# A nanobody interface on a Parcubacteria endonuclease

The surface this nanobody covers joins a short strand, the loops beside it and the end of a helix. It belongs to an endonuclease from the unclassified Parcubacteria group. All structures and effects described here come from computation, not from experiment.

Target sequence: MYTVYIIQSVQDNSYYIGQTKNLEKRMAEHNRGLNRSTKSRGPWKLVYQREFSTRKESYKEEQRLKSFKKRSSLERIIHSGVEK

Starting binder sequence: QVQLQESGGGLVQAGGSLRLSCAASGRTFSIEAMAWFRQTPGKEREFVAAIILPDDPTLYADSVKGRLTISRGNAKNTVSLQMNVLKPDDTAVYYCAAVDLSRPFSPDYWGQGTQVTVSS

Predicted complex (target, then binder):
């Protein structure tokens, strides 16, 4: 299973979008400062996750989420994903 | 279901020190981070410092590095903010927050705030 996720910085409310095969381990890495692109803006709160059976599908969704230009578009997805 | 109580605020001269404390009570098992924010009238809350449980990594706003130190307190589910070399710009209401990092839409918990006033 491939998981696309969005995390939100407790410091400044900014978002980070990623994908992983092990969400629990990846979240620990973000919050322990082991990821250079996210270490300075922790703590990170998980706000969205979605699982896919193929890497192709997860990559497509990750790229779609990263393409949003407006914060409100991303926030709409976040709220819809939780209600799924 | 989590209650936070700040203490230790007050009036202090510039260059002085204060130690703030925050105690969490209630259903604290899901709390994965505790943080301090501050707010002046007319401005948004500003991040100050955070500590992530259980391994205790700490994070600081650039404006407070080297002067303010977050640490675990003596009691379980307590954090402290040691505030040294205080400046008038540090005058604010300081809020404690507790955060569940793992569950989407879990509420953040906030204390009532404690006033810190630094006179020149």
């Amino acid at each position: 299973m491939y998981t696309v996720y969005i995390i939100q910085s407790v410091q400044d409310n900014s978002y980070y979008i990623g994908q992983t095969k092990n969400l629990e381990k990846r979240m620990a890495e973000h919050n322990r400062g082991l990821n250079r692109s996210t270490k300075s803006r922790g703590p990170w709160k998980l706000v969205y996750q979605r699982e896919f059976s193929t890497r192709k599908e997860s990559y497509k969704e990750e790229q779609r989420l990263k393409s949003f230009k407006k914060r409100s578009s991303l926030e709409r997805i976040i709220h819809s994903g939780v209600e799924k | 279901q989590v209650q936070l109580q700040e203490s230790g605020g007050g009036l202090v001269q510039a260059g002085g020190s204060l130690r703030l404390s925050c105690a969490a009570s209630g259903r604290t098992f899901s709390i994965e981070a505790m943080a301090w924010f501050r707010q002046t009238p007319g401005k948004e809350r500003e991040f100050v410092a955070a500590i992530i449980l259980p391994d205790d990594p700490t994070l600081y706003a650039d404006s407070v590095k080297g002067r303010l130190t977050i640490s675990r307190g003596n009691a379980k589910n307590t954090v402290s903010l040691q505030m040294n070399v205080l400046k008038p710009d540090d005058t604010a209401v300081y809020y404690c927050a507790a955060v569940d990092l793992s569950r989407p839409f879990s509420p953040d918990y906030w204390g009532q705030g404690t006033q810190v006033t630094v006179s020149s």

Residues are numbered sequentially along each chain, not by an antibody scheme. Initially, the binder's CDR2 loop meets target N31, R32, G42 and P43, its CDR3 loop follows the target strand from W44 to V47, and its framework touches target V10 and Q11. Every edit is in the binder, and each variant is built on and compared with the template, the best design so far.

## CDR3 and the strand

With F29G+V99L+S102T+P107Y in place, the binder is predicted to roughly match the template. L99 covers target V10 as valine did, T102 reaches target M27, and neither G29 nor Y107 has a steady partner. Binder F47 gains target V10 and P43, while binder A33 leaves P43 and S106 loses its hydrogen bond to target K45. Gains and losses may cancel, and the template stays.

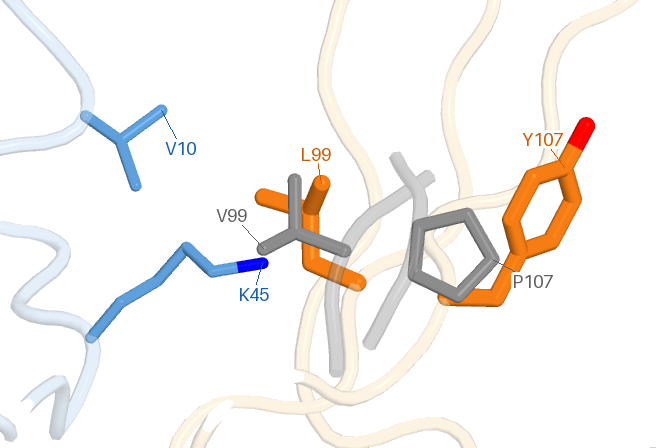
V99L and P107Y near target V10 and K45, with old side chains gray, new ones orange and target residues blue. Here and below, any dashes link polar atoms that lie close in one sampled model; the text counts only contacts that most of the models share.

For predicted binding, S102T alone is neutral and is not kept. Threonine adds a methyl group but, like serine, only grazes target L46.

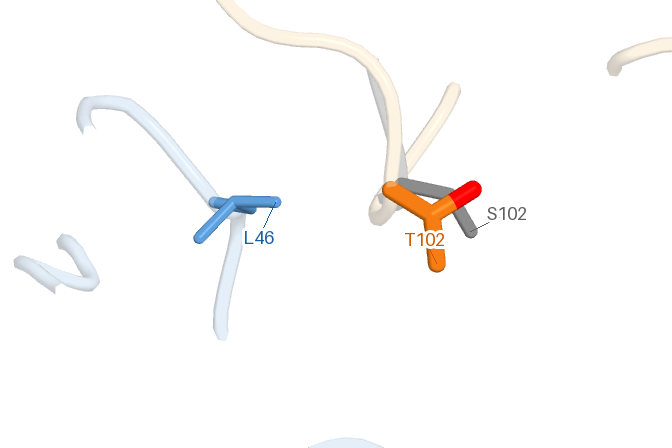
S102T beside target L46.

P107R is likely neutral as well, and the template stands. Arginine brings length and charge, yet it touches target K45 as lightly as proline does.

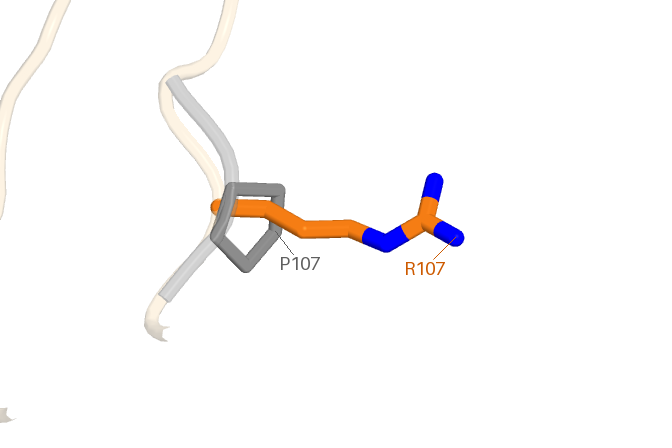
P107R, with no target residue close enough to draw.

## The flanks of the interface

The affinity prediction for L59V+S102R+R103I+F105E shows no real departure from the template, which is retained. The shorter V59 keeps target G42 but loses P43, R102 stays peripheral, and E105 keeps only V82 of the target patch formed by I78, H79 and V82. Binder I103 and D100 gain backbone hydrogen bonds to target K45, perhaps offsetting its lost salt bridge with binder D108.

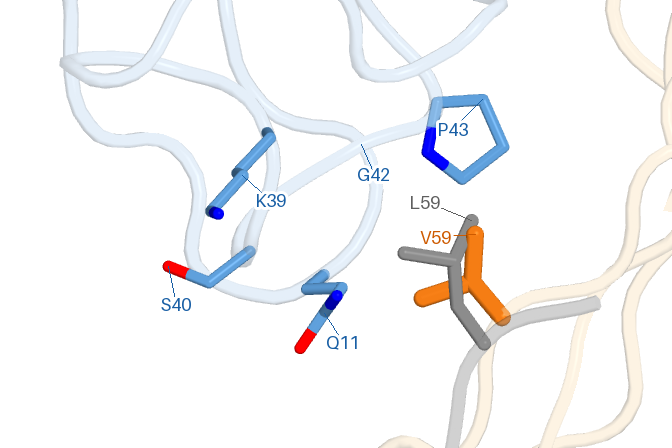
L59V near target G42 and P43.

With D55N+F105N in place, the binder is predicted to outperform the template. N55 gives up the salt bridge to target R32, and N105 gives up the ring's packing against target I78, H79 and V82. These losses do not explain the gain, and neither edit can be credited alone. This variant becomes the template.

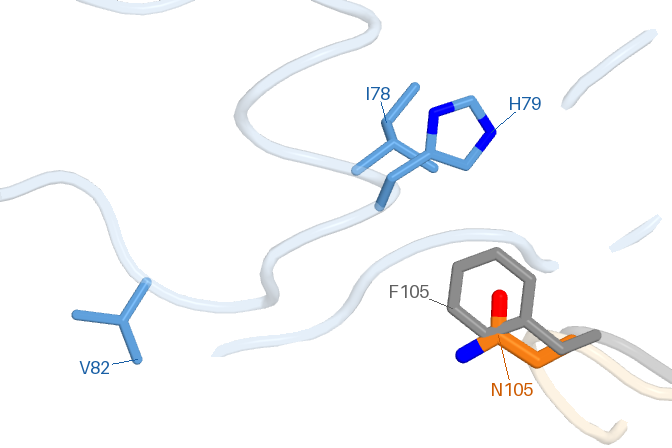
F105N near target I78, H79 and V82.

For modelled binding, L59K is neutral and is set aside. Leucine rests on target G42 and P43, whereas lysine donates a hydrogen bond to the backbone of target K39, apparently an even trade.

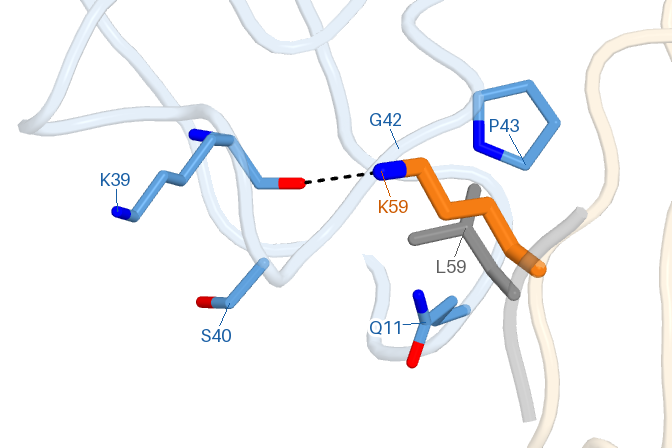
L59K near target K39, G42 and P43.

## Around target P43 and K45

A50Q+L101F+R103Q is likely very detrimental to binding, and is discarded. No reliable bound arrangement emerges. In the template, A50 sits against target P43, while L101 lies on target P43 and K45 and pairs its backbone with that of target L46. Larger side chains may crowd this centre, although the edit at 103 could also be responsible.

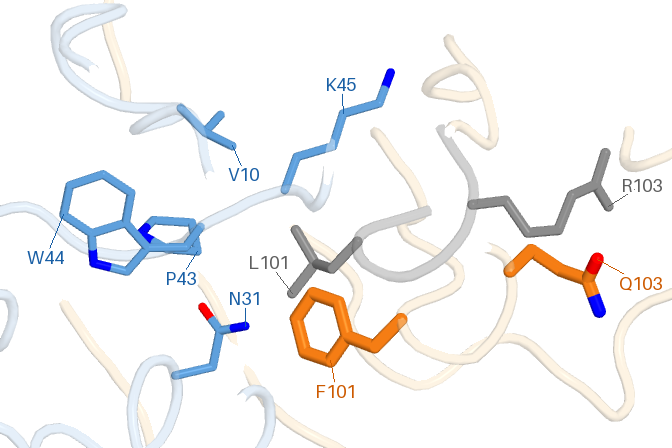
L101F and R103Q with target P43, W44 and K45.

Predicted affinity declines with S106G, so serine stays. The backbone hydrogen bond to target K45 survives, leaving the contacts without an explanation. Glycine may simply make the loop too flexible.

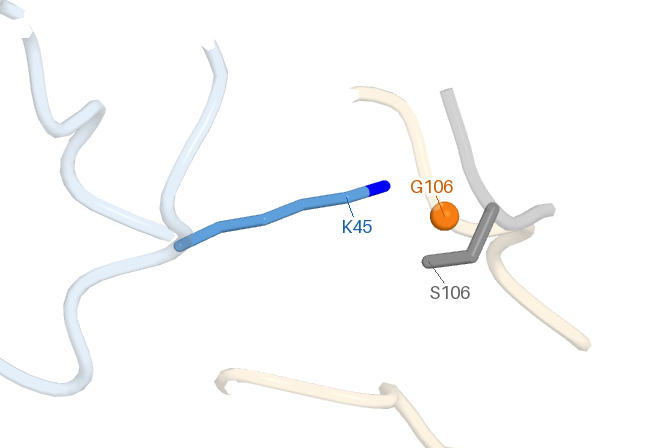
S106G beside target K45.

With V99Y in place, the binder is expected to outperform the template. Valine only brushes target V10 and K45 in the current template, whereas tyrosine packs against both. The larger ring probably fills space that valine cannot reach, outweighing the loss of the hydrogen bond from binder S106 to target K45. The edit is carried forward.

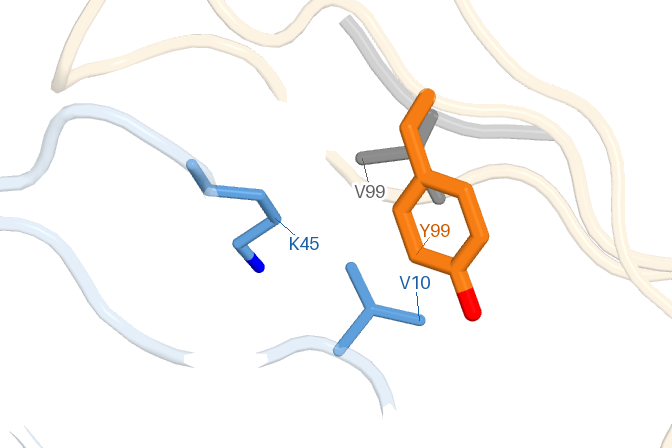
V99Y with target V10 and K45.

## The CDR2 rim and the CDR3 loop

For computed binding, P54S is neutral and is not adopted. Neither proline nor serine makes lasting contact with the target.

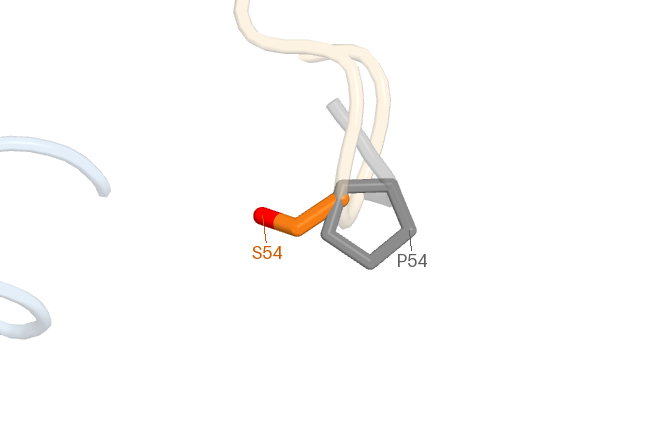
P54S, with no target residue near enough to show.

I52F+Y99L+L101Y+P104V is likely to bind far more weakly than the template, and is dropped. The model finds no dependable placement. All the replaced residues are in contact: I52 with target N31 and P43, Y99 with target V10 and K45, L101 with target P43 through L46, and P104 with target L46 and V47. Crowding by the new rings is plausible, but no edit is isolated.

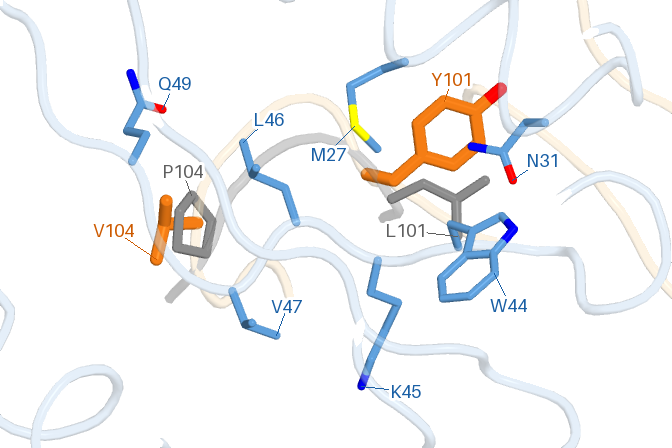
L101Y and P104V along target W44, K45, L46 and V47.

The affinity prediction for R103N is a steep decline, and arginine stays. R103 barely reaches target L46, yet this single edit leaves no convincing complex, which direct contacts cannot explain. Since isoleucine is tolerated here in an earlier combination, the hydrocarbon portion of the side chain may help shape the loop.

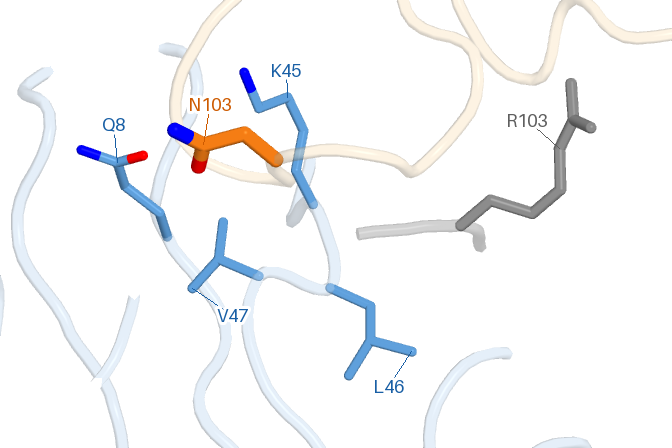
R103N laid onto the template's pose, near target K45, L46 and V47.

With S102M+P104A+D108L in place, the binder is predicted to underperform the template, which remains. M102 reaches target E24 and M27, A104 still covers target L46 and V47, and binder D100, R103 and S106 gain hydrogen bonds to target K45. However, K45 loses both its salt bridge to binder D108 and its packing with binder Y99. Those losses, or the loss of proline's rigidity, may outweigh the new contacts.

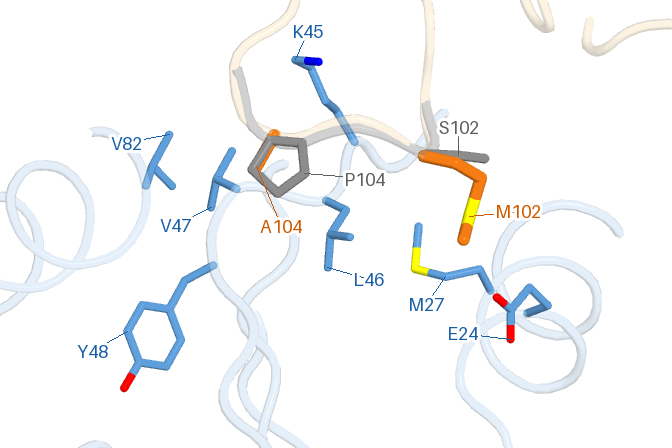
P104A and S102M with target E24, M27, L46 and V47.

For predicted binding, I52V+N55D+S102T+R103D is strongly detrimental and is rejected. The binder shifts position: V52 leaves target N31 and P43 to graze L74, and D103 grazes target R76. D55 and T102 have no steady partners, and Y99 loses target K45. A short polar residue at 103 is a reasonable suspect, given R103N.

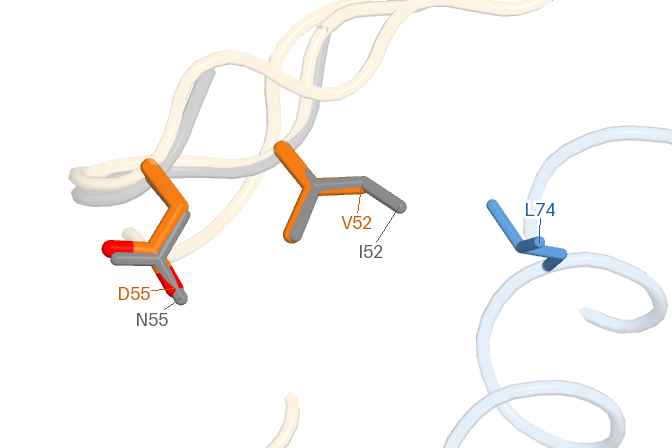
I52V and N55D near target L74, with the old binder laid onto the new pose.

L59R is likely neutral for binding, so leucine remains. Arginine keeps target G42 and exchanges packing on P43 for a hydrogen bond to the target K39 backbone. As with lysine, the polar contact seems only to replace what is lost.

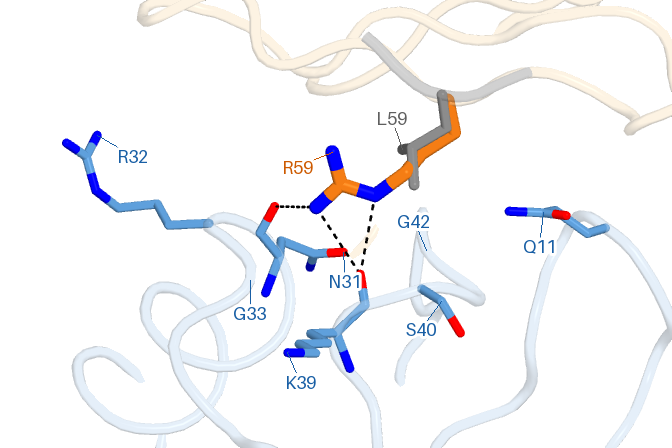
L59R near target K39 and G42.

Predicted affinity falls sharply with Y99G+N105T+D108S, and the template is unchanged. The variant cannot be placed with confidence. Glycine removes the ring lying on target V10 and K45, serine removes the charge paired with K45, and threonine replaces an asparagine that now rests on target V82. Stripping K45 of these partners is a plausible cause.

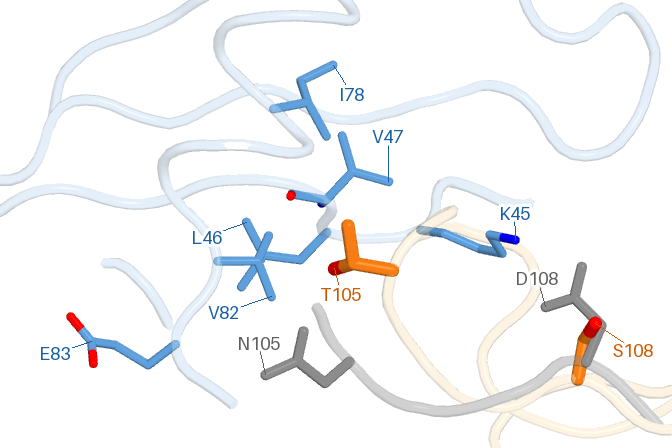
N105T and D108S laid onto the template's pose, near target K45 and V82.

## CDR2 and the end of the helix

With N55Y+P57Y+Y99F in place, the binder is predicted to outperform the template and replaces it. Y55 packs against target R32, which asparagine hardly reached. Where proline only skimmed target N31, Y57 covers target R32 and G33 and hydrogen bonds to the K39 backbone. F99 keeps target V10 but not K45, and binder L59 gains target S40. Aromatic rings suit arginine's long side chain and flat tip, so the CDR2 contacts may contribute, though no edit is tested alone.

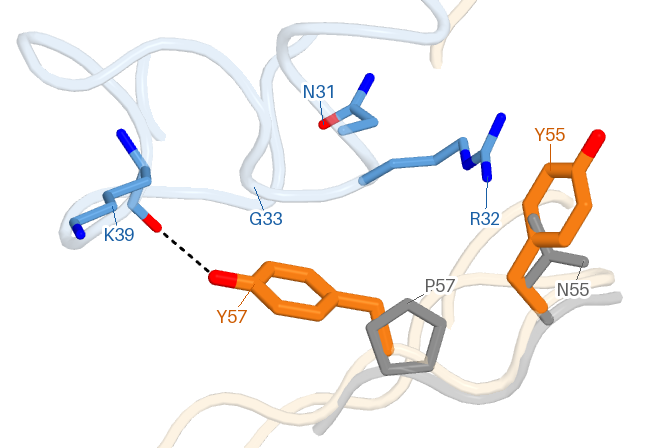
P57Y and N55Y with target N31, R32, G33 and K39.

For modelled binding, I52V+Y57R+D100N+S102T is beneficial, and this variant becomes the template. R57 preserves the tyrosine's contacts and adds a hydrogen bond to the backbone of target N31. Carbonyls exposed at a helix end are natural partners for arginine, which may help, though the gain belongs to the whole set. V52 keeps target P43 but releases N31, and binder L59 leaves target S40. N100 and T102 touch the target only lightly.

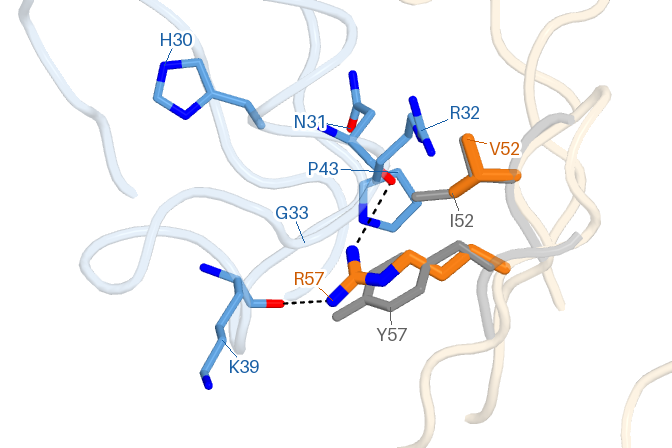
Y57R and I52V with target N31, R32, K39 and P43.

V52S+Y55I+R57M+R103M is likely detrimental to binding and is not carried forward. I55 still meets target R32, M57 still covers target R32 and G33, and M103 remains at the margin. But methionine's side chain cannot donate hydrogen bonds to target N31 and K39, and packing on target P43 fades at both S52 and L59. Either loss could account for the decline.

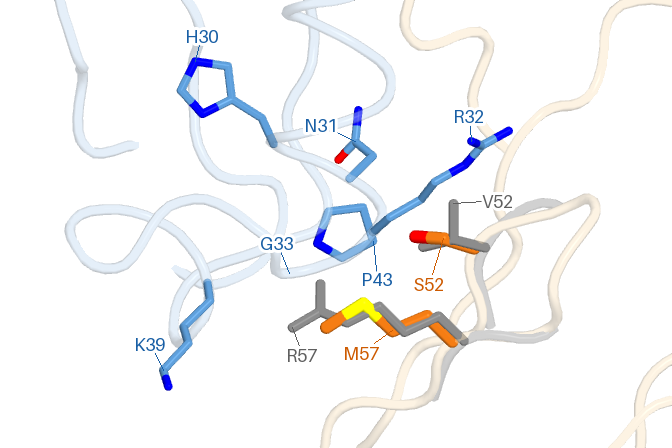
R57M and V52S with target N31, R32, K39 and P43.

## The whole interface

The best design carries I52V+D55Y+P57R+V99F+D100N+S102T+F105N. It is predicted to bind far better than the starting design, and its interface is modelled with confidence.

Final binder sequence: QVQLQESGGGLVQAGGSLRLSCAASGRTFSIEAMAWFRQTPGKEREFVAAIVLPYDRTLYADSVKGRLTISRGNAKNTVSLQMNVLKPDDTAVYYCAAFNLTRPNSPDYWGQGTQVTVSS

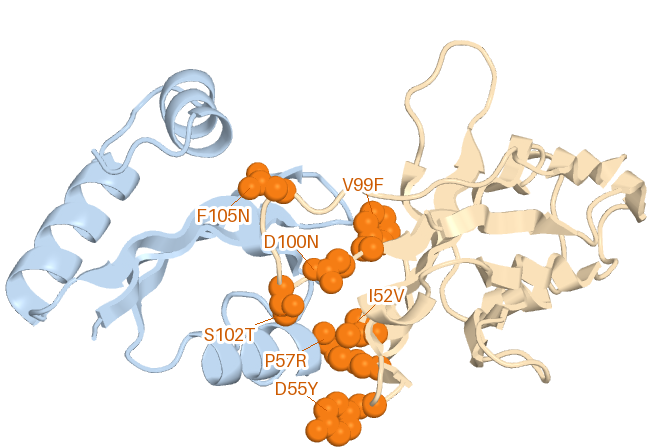
The final complex, with the target pale blue, the binder pale orange and side chains that differ from the start as orange spheres.

The predictions favor compact nonpolar side chains around target P43, supplied by binder A33, A50, V52, L59 and L101, although position 59 also accepts lysine or arginine. Along the strand, the favored designs keep the backbone pairing of L101 with target L46, P104 against target L46 and V47, and an acidic D108 opposite target K45. An aromatic residue at 99 suits target V10. At the helix end, the preferred combination places tyrosine at 55 against target R32 and arginine at 57 within reach of the target backbone.

The predictions argue against glycine at 106 and short polar residues at 103, even though these positions make little side-chain contact. With less certainty, because the edits come in groups, they also disfavor aromatic rings at 101, bulkier residues at 50 and 52, and removal of the charge at 108.